The target was a membrane protein from Actinokineospora, possibly a single domain of it.

Target sequence: MMNLLVPTKPTSPPTAASRTGWGLGGAFFLAFGVFEMVEHGGTTWATGLIGALAPDIPLLFGFWGKGLAKSQLSPKVVPFYNATHHWLPPVLVIAWFSLMTETNDEAAPGFTLGVMWLAHIMVDRAFGYGPRNRAGFQRWQGDPA

Starting binder sequence: DDDDDDDEEERERRRRRVEALRRLFRIIVLAAALFQLVFPPSAADGDDDDGLVVLLTALTLIIAALQLLRMYFAIREVEEEEEEQ

All structures and effects described here were computed, not measured, and remain unverified predictions.

Round 1 introduced D45F into a binder loop, and the variant was predicted to bind much like the starting design. Neither could be placed reliably on the target, so no contacts were available to interpret. The start remained the working design.

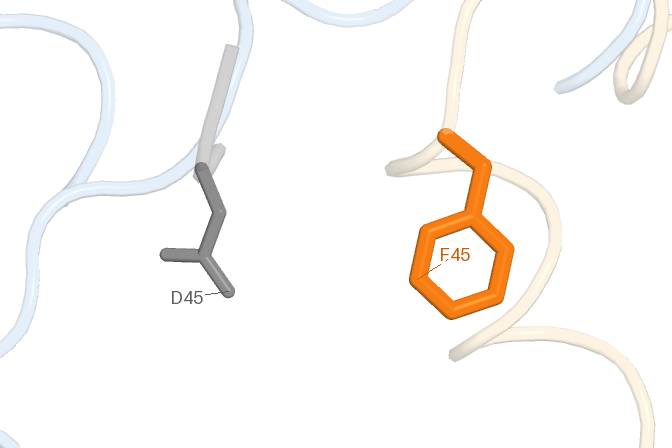
D45F, with the old binder laid onto the new pose and no target residue close enough to draw; in close-ups, old side chains are gray, new ones orange and target residues blue. Dashes in these pictures mark polar contacts in a single prediction; a bond that most other predictions lack is treated as absent in the text.

In round 2, it seemed from the prediction that the R22W/L37I variant bound more strongly than the working design. A defined complex emerged, with both replacements in binder helix 1. W22 lay against target F35, E39, H40 and N104, and I37 against target W87 and V91. The broad indole plausibly suited this mixed aromatic and polar patch, and isoleucine its nonpolar one, but their contributions were not separated. Both were carried forward.

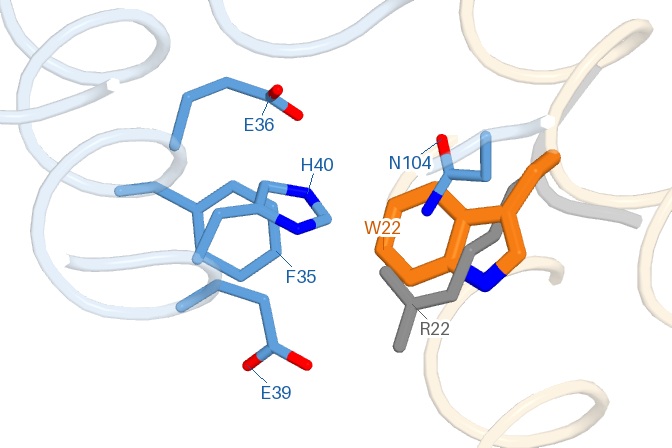
R22W, with target F35, E36, E39, H40 and N104.

In round 3, the binder with R26Q and V29A was a far weaker predicted hit, and its placement became uncertain. In helix 1, R26 had formed a salt bridge with target E36, hydrogen-bonded to H40 and N104, and packed against S98, A107, A108 and F111. Binder V29 had sat among target F29, F32 and F111. Glutamine lacks arginine's charge and reach, and alanine fills less space than valine, so either loss could have been responsible. The pair was discarded.

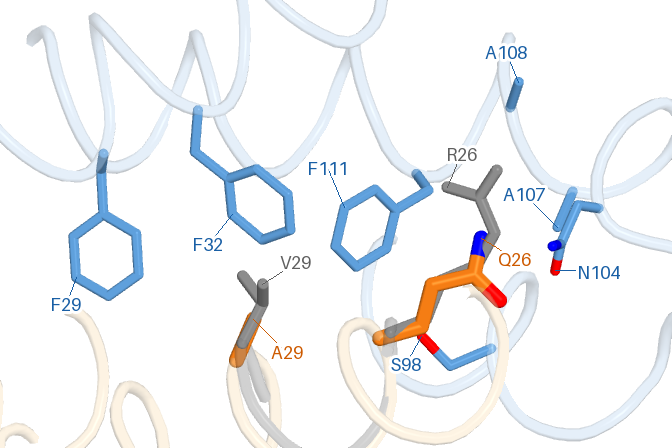
R26Q and V29A, with target F29, F32, S98, N104, A107, A108 and F111.

Round 4 considered P40V, which raised the predicted affinity. Proline, late in binder helix 1, had contacted target W22, whereas valine reached G21 as well. Binder Q36 gained a hydrogen bond to the target G21 backbone and binder T57 met target L24, although binder L30 lost target L99 and binder P41 lost target S18 and G21. Removing proline may have let the helix settle more favorably. This became the working design.

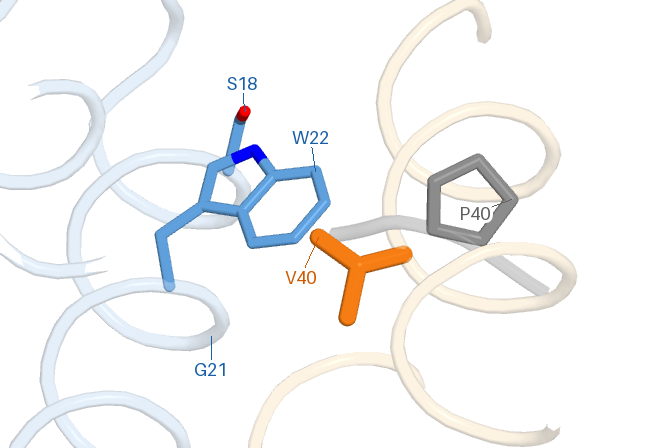
P40V, with target S18, G21 and W22.

With V40Q and V54A in round 5, the binder was predicted to hold the target more loosely. Binder V40 had rested on target G21 and W22, and V54, in helix 2, on target A17 and T20. The variant had no dependable binding arrangement. Loss of nonpolar surface at either site was a possible cause, and neither replacement was retained.

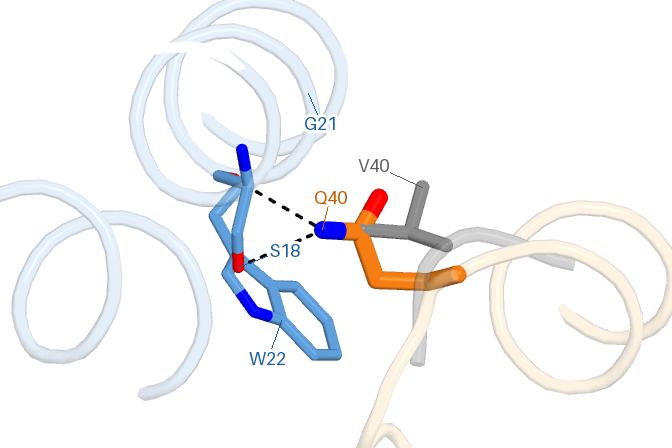
V40Q, with target S18, G21 and W22.

In round 6, the F25M/V40Q variant appeared to bind more strongly in the model than the working design. In helix 1, M25 kept the phenylalanine's contacts with target F32 and F35, and Q40 kept the valine's with target G21 and W22. Binder E19, L30 and A32 gained contacts with target N104, L99 and F28, respectively, while binder T57 lost target G21. Flexible methionine may have eased the fit, though its effect was not isolated. Glutamine was evidently acceptable at position 40 here, which cast suspicion on V54A in round 5. Both F25M and V40Q were carried forward.

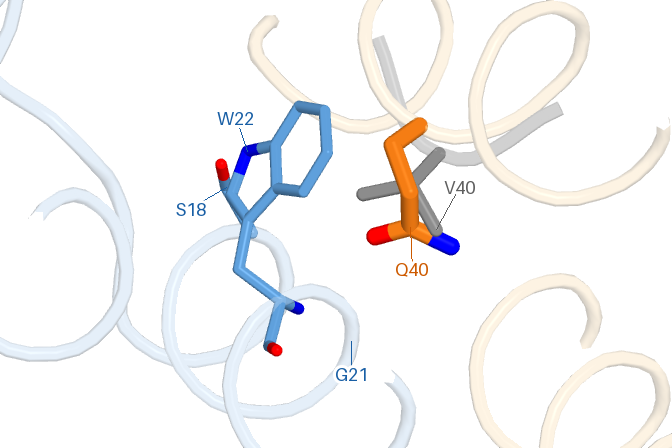
V40Q, with target S18, G21 and W22.

The binder with L61M, in round 7, was a comparable predicted hit to the working design. Leucine in helix 2 had touched target L24 and F28, and methionine kept only F28. A similarly sized nonpolar side chain apparently sufficed, but the replacement was not adopted.

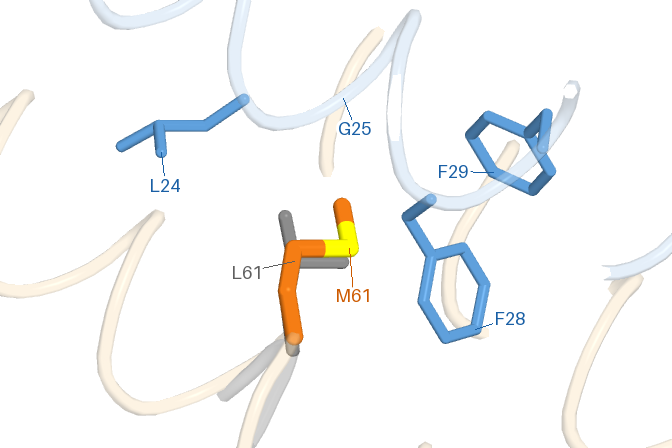
L61M, with target L24, G25, F28 and F29.

Round 8 considered I27L, which neither raised nor lowered the predicted affinity. Both isomers leaned from binder helix 1 onto target L99, suggesting that this hydrophobic contact was insensitive to side-chain branching. I27 was kept.

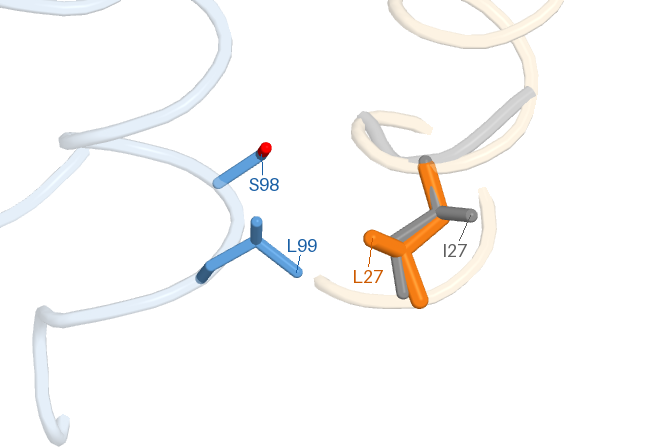
I27L, with target S98 and L99.

With A43Y and L68F in round 9, predicted binding was looser. A43, in helix 1, had only grazed target T15 and S18, whereas tyrosine lay against target R125. In helix 2, position 68 shifted from target F28 and F32 to F32 and F35. Binder Q40 gained a hydrogen bond to the target S18 backbone, but binder M25 lost target F32 and F35, and binder A32 lost target F28. The larger F68 may have displaced M25 from their shared partners, although the tyrosine could also have contributed. Both were discarded.

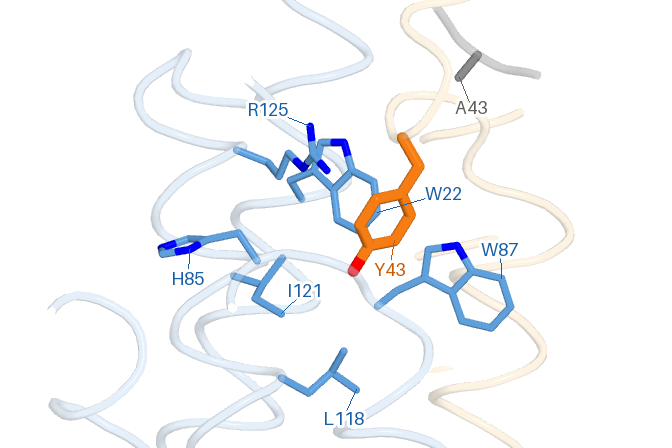
A43Y, with the old binder laid onto the new pose, and target W22, H85, W87, L118, I121 and R125.

In round 10, the V54M variant seemed, by prediction, to bind about as strongly as the working design. Methionine covered target A17 and T20 as valine had, while binder T57 lost target L24. The site apparently accommodated a longer side chain without rewarding it, and V54 stayed.

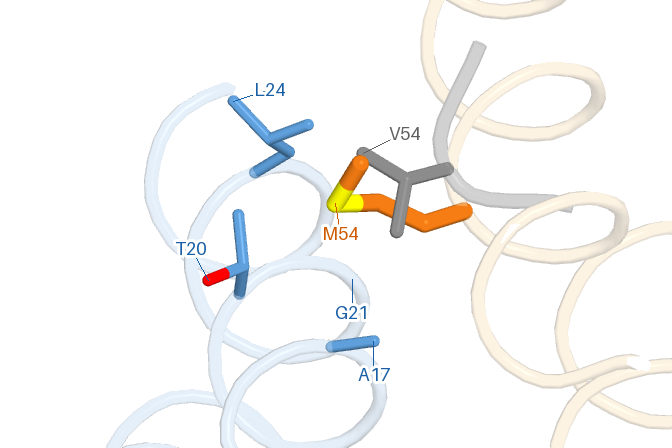
V54M, with target A17, T20, G21 and L24.

Round 11 gave the binder A43T and A65F, producing a comparable predicted hit. Position 43 went from brushing target T15 and S18 to brushing P14, S18 and W22. Position 65, in helix 2, made only glancing contact with target F28 as either residue, and binder T57 lost target L24. Both replacements seemed too peripheral for their bulk to help, and neither was kept.

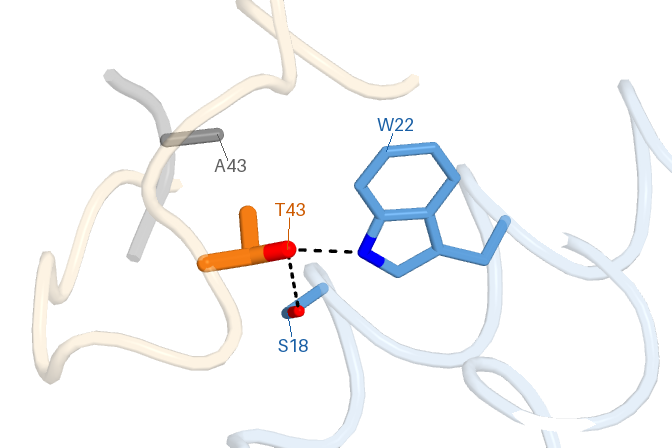
A43T, with the old binder laid onto the new pose, and target S18 and W22.

Round 12 considered R23V with V29R, which sharply lowered the predicted affinity and left the binding geometry unresolved. In helix 1, R23 had hydrogen-bonded to the backbone of target S98 and T101, which a valine side chain cannot do. V29R put a long, charged residue where valine had nestled among target F29, F32 and F111. Both severe setbacks so far involved position 29, consistent with a need for a snug nonpolar fit, but each also removed an interacting arginine. The working design was unchanged.

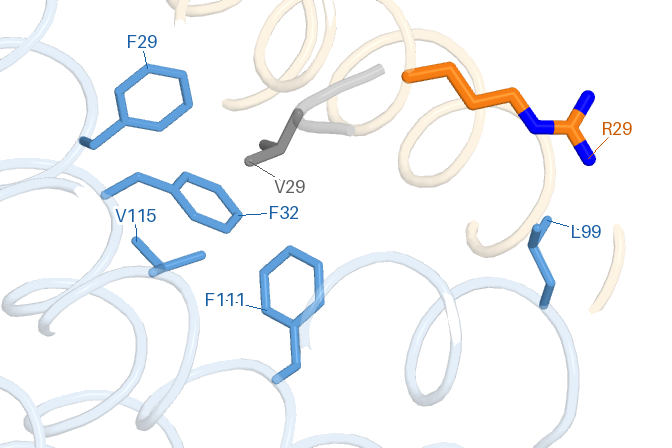
V29R, with the variant laid onto the earlier design's pose, and target F29, F32, L99, F111 and V115.

With L30V and D50S in round 13, the binder was expected to bind just like the working design. In helix 1, valine preserved leucine's contacts with target I94 and A95 and exchanged L99 for F111, so nonpolar packing was largely maintained. In the binder loop, serine only skimmed target A17, against which aspartate had packed. Neither replacement was adopted.

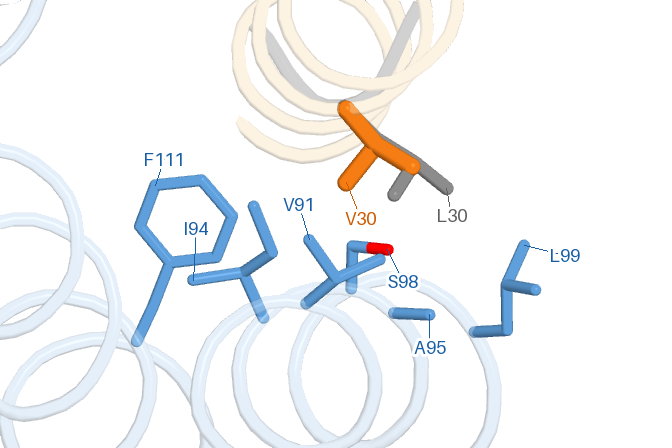
L30V, with target V91, I94, A95, S98, L99 and F111.

In round 14, the A44E variant appeared in the model to bind about as strongly as the working design. Alanine in helix 1 had scarcely reached target T15, and glutamate scarcely reached target S18 and W22. The added charge apparently found no useful partner, and A44 remained.

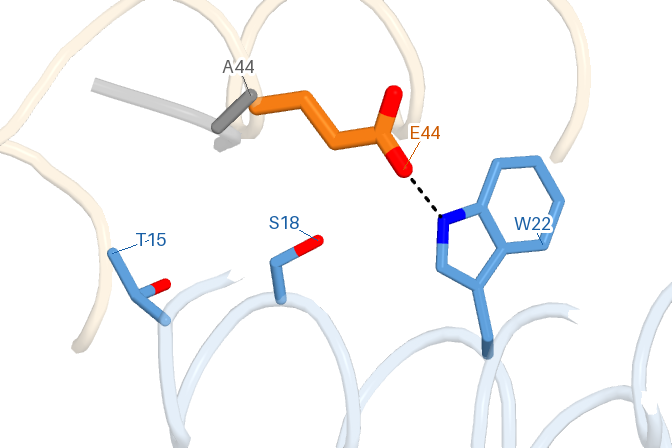
A44E, with target T15, S18 and W22.

The binder with L30E and Y72F, in round 15, was a weaker predicted hit. E30 still contacted target I94 and A95 and hydrogen-bonded to S98, but lost L99. In helix 2, F72 retained target F35 but lost tyrosine's packing and hydrogen bond with target E39. Binder R26 gained a hydrogen bond to target H40 and binder R76 a salt bridge with target E39, while binder T57 lost target L24. A carboxylate in nonpolar surroundings, the missing hydroxyl, or both may have outweighed these gains. The pair was discarded.

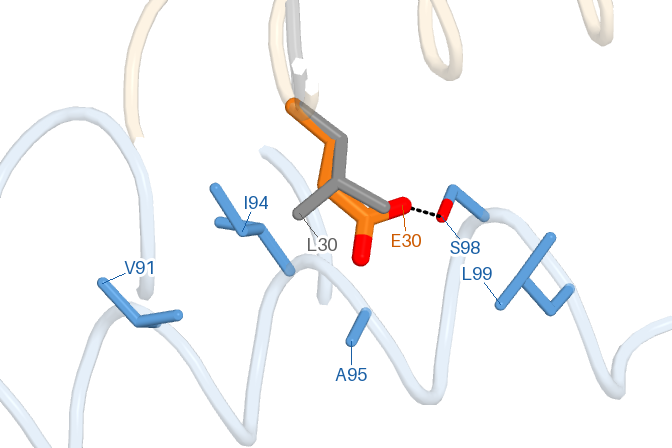
L30E, with target V91, I94, A95, S98 and L99.

Round 16 considered P41E, which raised the predicted affinity. Proline in helix 1 had made no consistent target contact, whereas glutamate accepted a hydrogen bond from target W87. Binder A32 lost target F28. The new bond, perhaps aided by removing a helix-disrupting proline, offered a plausible explanation, and the replacement was kept.

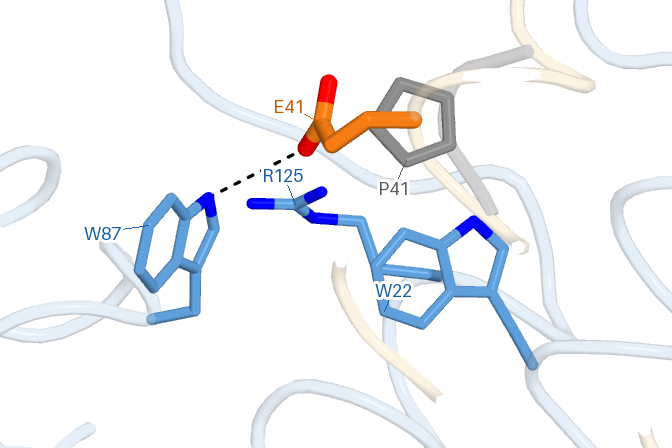
P41E, with target W22, W87 and R125.

This variant was the best overall. It carried R22W, F25M, L37I, P40Q and P41E relative to the start, was predicted to bind far better, and had a confidently modelled interface.

Final binder sequence: DDDDDDDEEERERRRRRVEALWRLMRIIVLAAALFQIVFQESAADGDDDDGLVVLLTALTLIIAALQLLRMYFAIREVEEEEEEQ

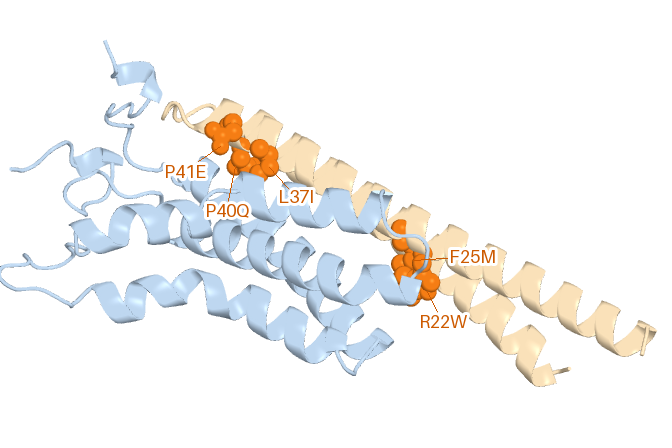
The whole final complex, with the target pale blue, the binder pale orange and side chains differing from the start as orange spheres.

The predictions favored a two-helix binder covering the target's nonpolar face. Binder M25, V29, L61 and L68 engaged the cluster of target F28, F29, F32, F35 and F111, with a compact hydrophobic residue apparently suiting position 29. Aliphatic side chains at binder positions 27 and 30 covered target I94, A95 and L99, I37 met target W22 and W87, and valine or methionine at binder position 54 covered target A17 and T20.

Around this core, the favored binder placed W22 near target F35 and H40, R23 against the backbone around target S98, R26 at target E36, Y72 at target E39 and E41 at target W87. Valine or glutamine suited binder position 40, and replacing either proline at 40 or 41 helped. Substitutions at peripheral binder positions 43, 44 and 65 brought no predicted gain. The changes to avoid, each tested only in a pair, were shrinking or charging binder position 29, charging 30, shrinking 54, placing aromatic rings at 43 and 68, and removing the polar groups of R23, R26 or Y72.